Designing a minibinder against a flavin reductase family protein

The starting design is a 69-residue minibinder that rests its first and fourth helices against a flavin reductase family protein from Actinomycetes. Every structure and outcome here is a computed prediction, untested by experiment.

Target sequence: MPAATCGTSDRPAVDPDRFRTLMRRFATGVTIVTCPGPDGPEGITVNAFTSVSLRPPQVLVCLDRRSRTLPTILTAARFAVNVLGCEQRELATRLADKTRTPDQRLAGICESTLVTGSPVVPDSLAVIDCILAQAWPCGDHMLLVGTVVGGSAERVDQPLLFYDGGFCLSATSLTGALETA

Starting design: SGLKVTPAFFESLANAFKFVGMKKMEERAIKAKKVVEKYGDDPAKYEYLKNIFKGTTLAQLIEEKEKEQ

This is the structural model for those sequences.
Amino acid sequence: MPAATCGTSDRPAVDPDRFRTLMRRFATGVTIVTCPGPDGPEGITVNAFTSVSLRPPQVLVCLDRRSRTLPTILTAARFAVNVLGCEQRELATRLADKTRTPDQRLAGICESTLVTGSPVVPDSLAVIDCILAQAWPCGDHMLLVGTVVGGSAERVDQPLLFYDGGFCLSATSLTGALETA
Amino acid sequence: SGLKVTPAFFESLANAFKFVGMKKMEERAIKAKKVVEKYGDDPAKYEYLKNIFKGTTLAQLIEEKEKEQ
Repeated sequence: MPAATCGTSDRPAVDPDRFRTLMRRFATGVTIVTCPGPDGPEGITVNAFTSVSLRPPQVLVCLDRRSRTLPTILTAARFAVNVLGCEQRELATRLADKTRTPDQRLAGICESTLVTGSPVVPDSLAVIDCILAQAWPCGDHMLLVGTVVGGSAERVDQPLLFYDGGFCLSATSLTGALETA
Repeated sequence: SGLKVTPAFFESLANAFKFVGMKKMEERAIKAKKVVEKYGDDPAKYEYLKNIFKGTTLAQLIEEKEKEQ
């Protein structure tokens, strides 16, 4: 094992800039993770989202330690994942700003819920309504595992995508966007 | 409701609250873990748990879980 070599670091982790470069090659959808807060609906834009388990049905989201929404989710023990369509870029941009108070950004926008009382973003392609099952610190983020107890997927449209450090248009526009970038 | 009222769940919450610097909530989660360890399946635990999390949205979820019993 390289770790046994005299006085030298075996394999240092890549630095953050290199890590970001690598991750820019991985396209994702875009979500808004919402929860009920003491002063109203709260939410934050998240692309670090994946399914984890079928039995039981579970998903994972990863939130920055500094997120103002993270304490609210932990206290509420519930959240919804709102999968965004291509027309919702402005909302995604607005809720990505960690320096803003999240509850004021959703007032008047999220007026419905499904099962957990977590706010629903209107016009989402899917809503995945969760009870918090586990929370793990990992580096500078918190991993949140949710058990899916409700959902909706009635709207069909092109997804909002995140790729190469930016929001992307539909699949047709993605081809054009890459050519002009 | 899907909520799991177990010592493991409250231990996970305590660790998460510690990570984000919410010391009072961490202490509440530690107390909740001890209540669940002491009472097990005894429904008396729910009055203690609701009191521990009084004033939070988690108390609402605990009440919903109690009603399922």

Binder helix 1 lays F9, A16, F17, F19 and V20 across a largely hydrophobic surface, formed mainly by the target's helical stretch from L70 to A76 and the strands carrying I131 to P137 and M142. On binder helix 4, T57 and L58 make backbone hydrogen bonds to the target's R78 and T75, while L61 rests against the target's A77 and I131.

Mutant 1. The mutation S12→N lies in binder helix 1, where the serine hydrogen-bonds to the backbone of the target's A135. Does it strengthen the binder's predicted hold on the target? Result: Yes, predicted binding is stronger. The asparagine keeps the hydrogen bond and also lies against the target's Q134. Its longer amide side chain probably covers more of the strand while still satisfying the backbone. This mutant becomes the best design so far.

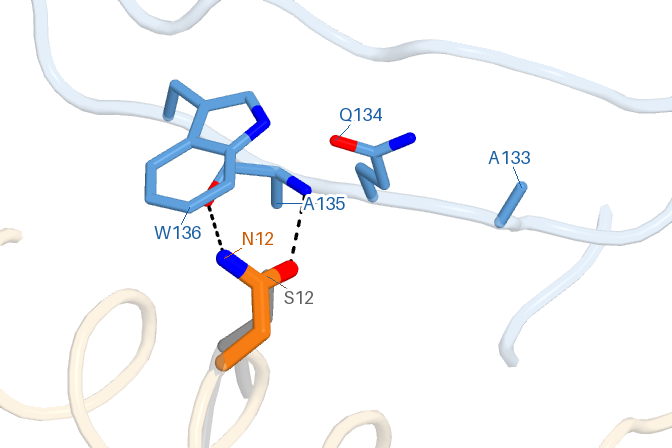
S12→N beside target residues A133 to W136, with the old side chain in gray, the new one in orange and the target's residues in blue. These views use one predicted model apiece and draw its polar contacts as dashes; the description keeps to bonds found in a majority of the models.

Mutant 2. V20→I + Q60→E changes both contacting helices. The binder's V20 sits against the target's L70 and L74, while Q60, in helix 4, only grazes the target's R78. Is the pair an upgrade? Result: Yes, a predicted upgrade. I20 keeps both leucine contacts and reaches the target's R65 and P71, and E60 forms a salt bridge with R78, although binder F19 loses touch with the target's H141. Fuller hydrophobic packing and charge pairing are both plausible causes, and this mutant cannot separate them. Both mutations are carried forward.

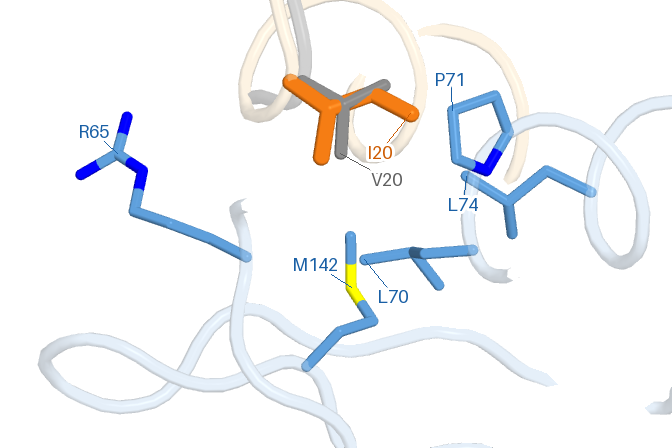
V20→I among the target's R65, L70, P71, L74 and M142.

Mutant 3. L3→I alters a loop residue near the binder's N-terminus which, in the best design so far, just brushes the target's I131. For predicted binding, is this an upgrade or a downgrade? Result: Neither; it is a sideways move. Isoleucine settles more fully against I131, but a small gain in packing from a loop seems to count for little. L3 stays.

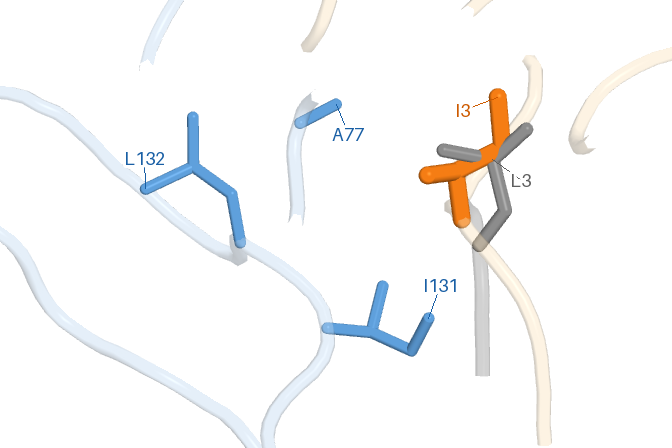
L3→I near the target's A77, I131 and L132.

Mutant 4. N12→E + I20→W replaces two residues of binder helix 1. At this point N12 bonds to the target's A135 backbone and touches W136, and I20 contacts the target's R65, L70, P71 and L74. Is there any binding penalty? Result: Yes, a large predicted penalty. The binder can no longer be placed on the target with confidence, so there are no new contacts to interpret. Tryptophan may be too bulky for the site, and glutamate cannot donate a side-chain hydrogen bond as serine and asparagine can. Either or both could be responsible, and neither is kept.

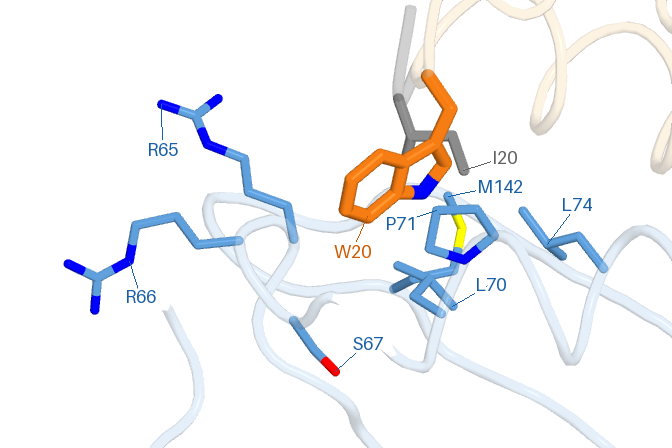
I20→W with target residues including R65, L70, P71, L74 and M142.

Mutant 5. L58→A trims a residue in binder helix 4 whose backbone hydrogen-bonds to the backbone of the target's T75. Would a colleague be right to expect poorer binding than in the best design so far? Result: No, predicted binding is comparable. A58 has only slight contact with the target's T75 and A76. Nearby, binder M25 takes over from T56 in touching T75, and binder T57 gains a hydrogen bond to the A76 backbone. These shifts may compensate, and the leucine side chain was perhaps contributing little. The design keeps L58.

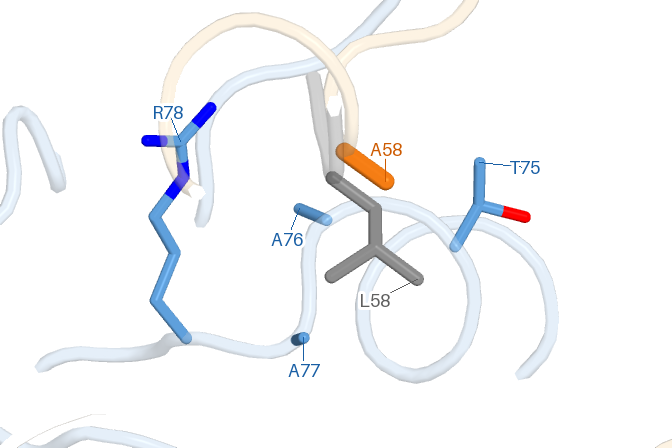
L58→A alongside target residues T75 to R78.

Mutant 6. A16→L enlarges a small residue of binder helix 1 that nestles against the target's L74 and M142. How does predicted affinity change? Result: It falls sharply. Leucine keeps those partners and adds the target's A135 and W136, and binder M25 meets the target's T75, but binder I20 loses the target's L70. Alanine probably fills the available space already, so a larger side chain would push the helix out of position even while touching more residues. A16 stays.

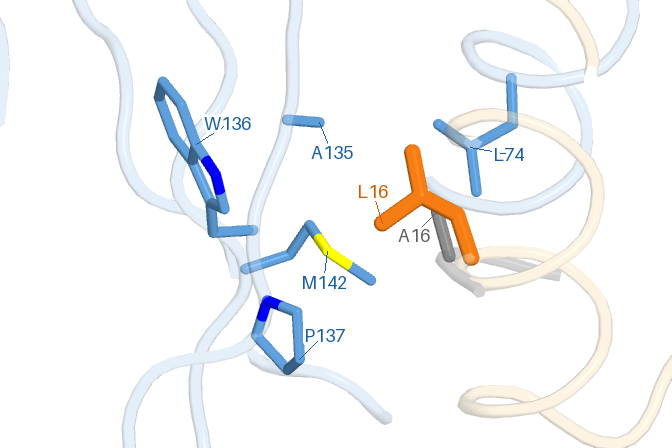
A16→L amid the target's L74, A135, W136, P137 and M142.

Mutant 7. L13→I reshapes a side chain in binder helix 1 that leans on the target's L74. Does it strengthen the binder's hold? Result: No, predicted binding stays roughly where it was. Isoleucine gives up L74 and only skims the target's L132. The lost contact appears dispensable, perhaps because binder residues 16, 17 and 20 also cover L74. The mutation is set aside.

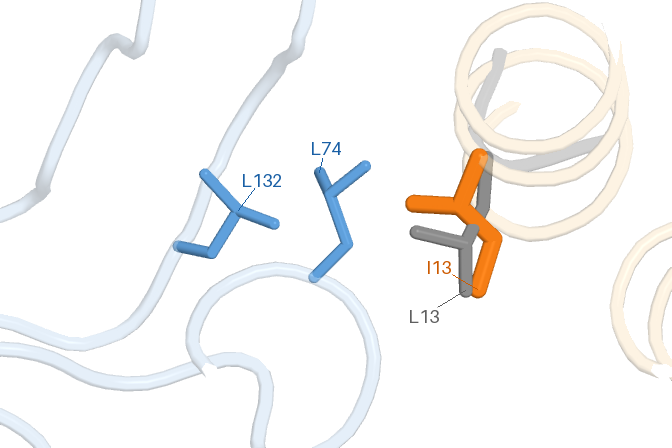
L13→I with the target's L74 and L132.

Mutant 8. T57→L falls in binder helix 4, where the threonine touches the target's A76 and uses its backbone to hydrogen-bond to R78. Is it an upgrade? Result: Yes, it is computed to be an upgrade. Leucine preserves both interactions and extends to the target's P36, while binder F17 loses contact with the target's T75. The likely benefit is that a longer, nonpolar side chain can cover the proline ring without disturbing a bond made by the main chain. L57 joins the best design so far.

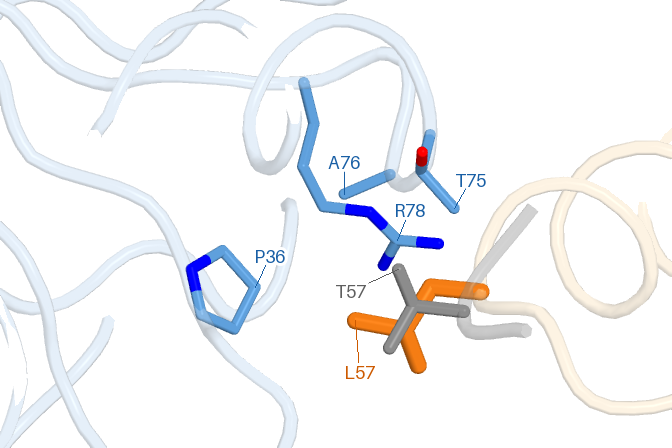
T57→L next to the target's P36, T75, A76 and R78.

Mutant 9. A16→M puts a long, flexible side chain in place of the binder alanine facing the target's L74 and M142. For predicted binding, is this an upgrade or a downgrade? Result: A downgrade. Methionine adds contacts with the target's A135, W136 and P137, while binder N12 loses W136. The loss is milder than with leucine, possibly because an unbranched chain can bend away from a crowded spot. Both results suggest that room is limited here, and alanine is retained.

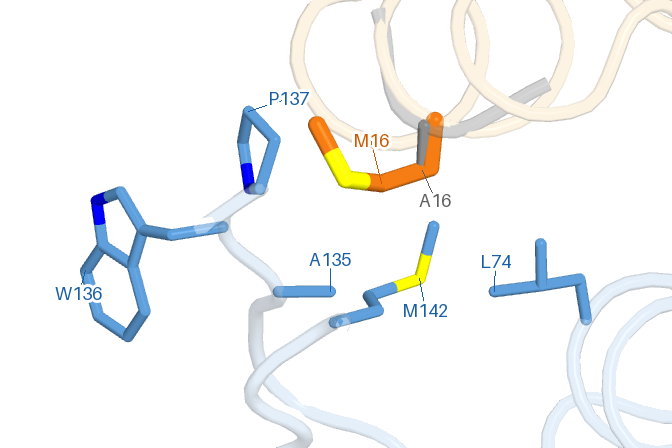
A16→M amid the target's L74, A135, W136, P137 and M142.

Mutant 10. N15→Y places an aromatic ring on binder helix 1, where the asparagine scarcely reaches the target's P137. Is there any predicted binding penalty? Result: None, and no bonus either. Tyrosine lies against the target's W136 and P137. Aromatic rings often pair well with tryptophan and proline, so the contacts do not explain the lack of gain. N15 remains.

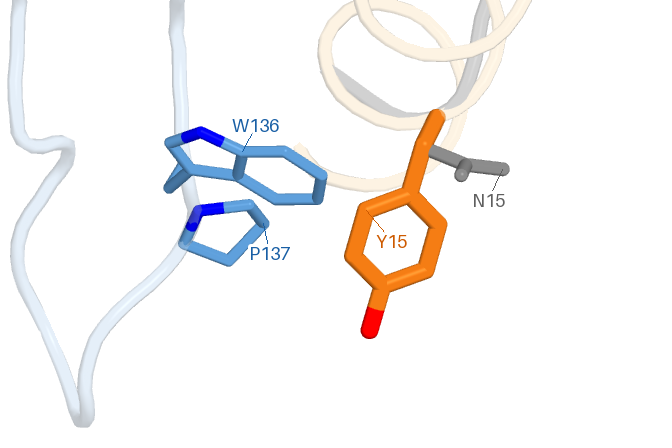
N15→Y beside the target's W136 and P137.

Mutant 11. S1→A removes the hydroxyl from the binder's first residue, which makes glancing contact with the target's I131 and V149. If a colleague suspects that this mutant binds more poorly, do the predictions agree? Result: No, modelled binding is comparable. Alanine has no consistent contact with the target, which suggests that the tip of the chain contributes little. The mutation is not adopted.

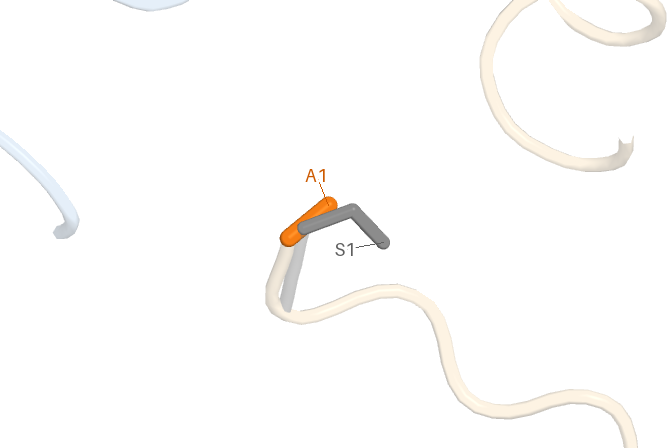
S1→A, with no target residue near enough to be drawn.

Mutant 12. F9→W + N12→W brings two tryptophans into binder helix 1. F9 rests on the target's A133, while N12 touches the target's A135 and W136 and bonds to the A135 backbone. What happens to predicted affinity? Result: It falls. W9 contacts the target's A77 and A133 and hydrogen-bonds to the backbone of L132 and A133. W12 lies against the target's Q134 and W136 but lacks the bond to A135. Elsewhere, binder F19 regains the target's H141, and binder L61 loses the target's A77 and R78. The cost could come from the missing A135 bond, from W9 crowding L61, or from both. Neither mutation is carried forward.

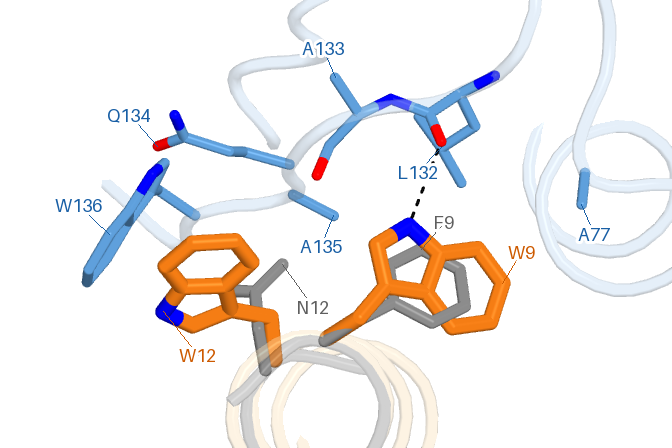
F9→W + N12→W along the target's A77 and L132 to W136.

Mutant 13. L57→D gives a short, charged side chain to the binder residue that covers the target's P36 and A76 and bonds through its backbone to R78. Does it strengthen the binder's hold? Result: No, predicted binding gets weaker. Aspartate keeps A76 and the backbone bond but loses P36. Binder F17 recovers its contact with the target's T75, and binder E60 forms its salt bridge with R78 again, yet these evidently do not make up the difference. As the comparison with threonine also suggests, nonpolar cover for P36 seems to matter. L57 stays.

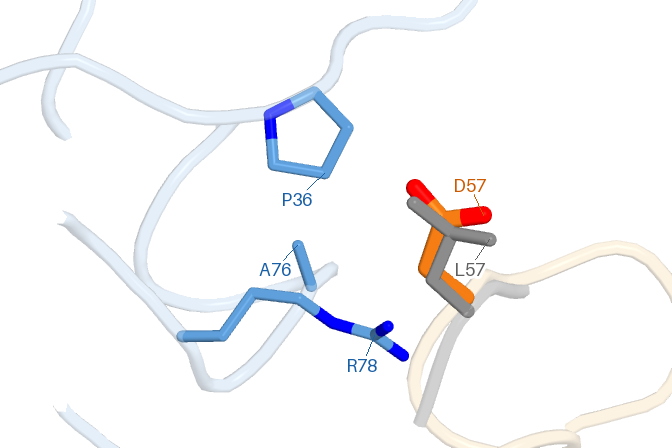
L57→D next to the target's P36, A76 and R78.

Mutant 14. I20→M swaps a branched side chain for an unbranched one in binder helix 1, where isoleucine now contacts the target's L70, P71 and L74. Is it an upgrade? Result: No, the prediction is more of a sidegrade. Methionine keeps L70 and P71 and trades L74 for the target's R65 and M142. The exchange looks about even, suggesting that this patch accepts more than one medium-sized hydrophobic shape. The design keeps I20.

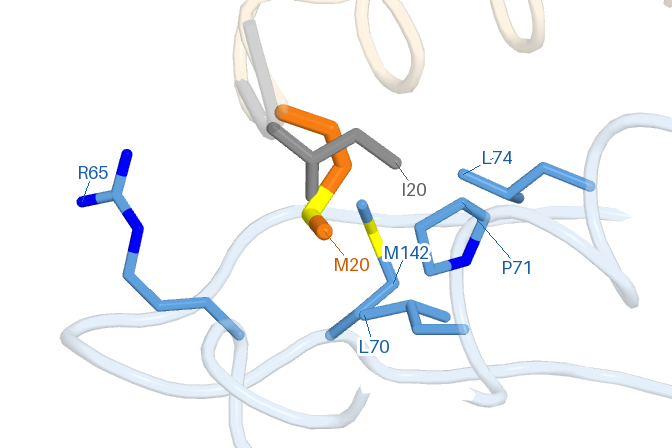
I20→M among the target's R65, L70, P71, L74 and M142.

Mutant 15. E60→D shortens an acidic side chain in binder helix 4 that, in the best design so far, only brushes the target's R78. Is this a predicted upgrade or a downgrade? Result: Neither; it is a sideways move. Aspartate keeps the charge and likewise makes only faint contact with R78, so there is probably little to gain or lose. E60 remains.

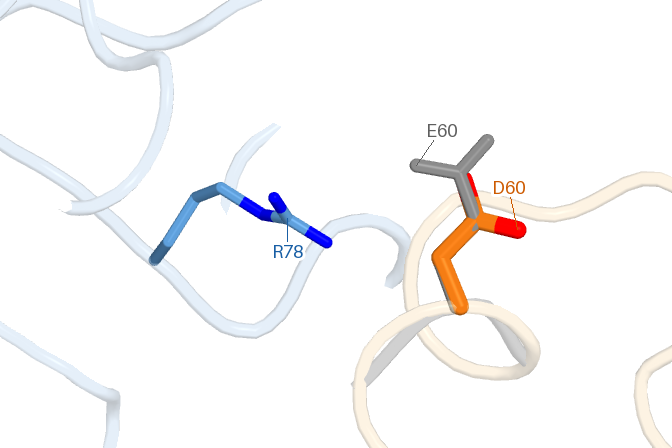
E60→D near the target's R78.

The best design overall is mutant 8, which carries S12→N + V20→I + T57→L + Q60→E. It is predicted to bind far better than the starting design, and its interface is modelled with confidence.

Final design: SGLKVTPAFFENLANAFKFIGMKKMEERAIKAKKVVEKYGDDPAKYEYLKNIFKGTLLAELIEEKEKEQ

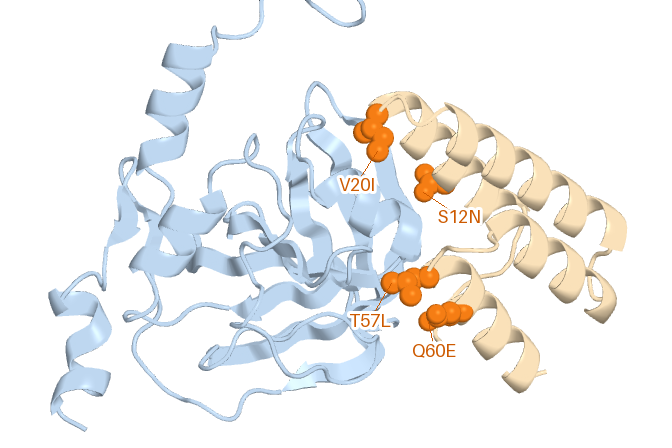
The whole final complex, with the target in pale blue, the binder in pale orange and the side chains that differ from the start as orange spheres.

The predictions favor a binder whose helix 1 fits closely against the hydrophobic surface around the target's L74 and M142. Binder position 16 does best with a small alanine, and position 12 with an asparagine that hydrogen-bonds to the target's A135 backbone. Position 20 suits a medium-sized hydrophobic residue, isoleucine or methionine, over the target's L70 and P71. The binder's F9, F17, F19 and L61 supply further packing, though none is tested alone.

On helix 4, the predictions favor leucine at position 57, where it reaches the target's P36. Glutamate and aspartate serve about equally at position 60, but the salt bridge to the target's R78 comes and goes, and its own value is unproven. The mutations tried at binder positions 1, 3, 13, 15 and 58 make little difference. The predictions argue against bulk at position 16 and aspartate at 57 and, less certainly because they are tried only in pairs, against tryptophan at 9, 12 or 20 and glutamate at 12.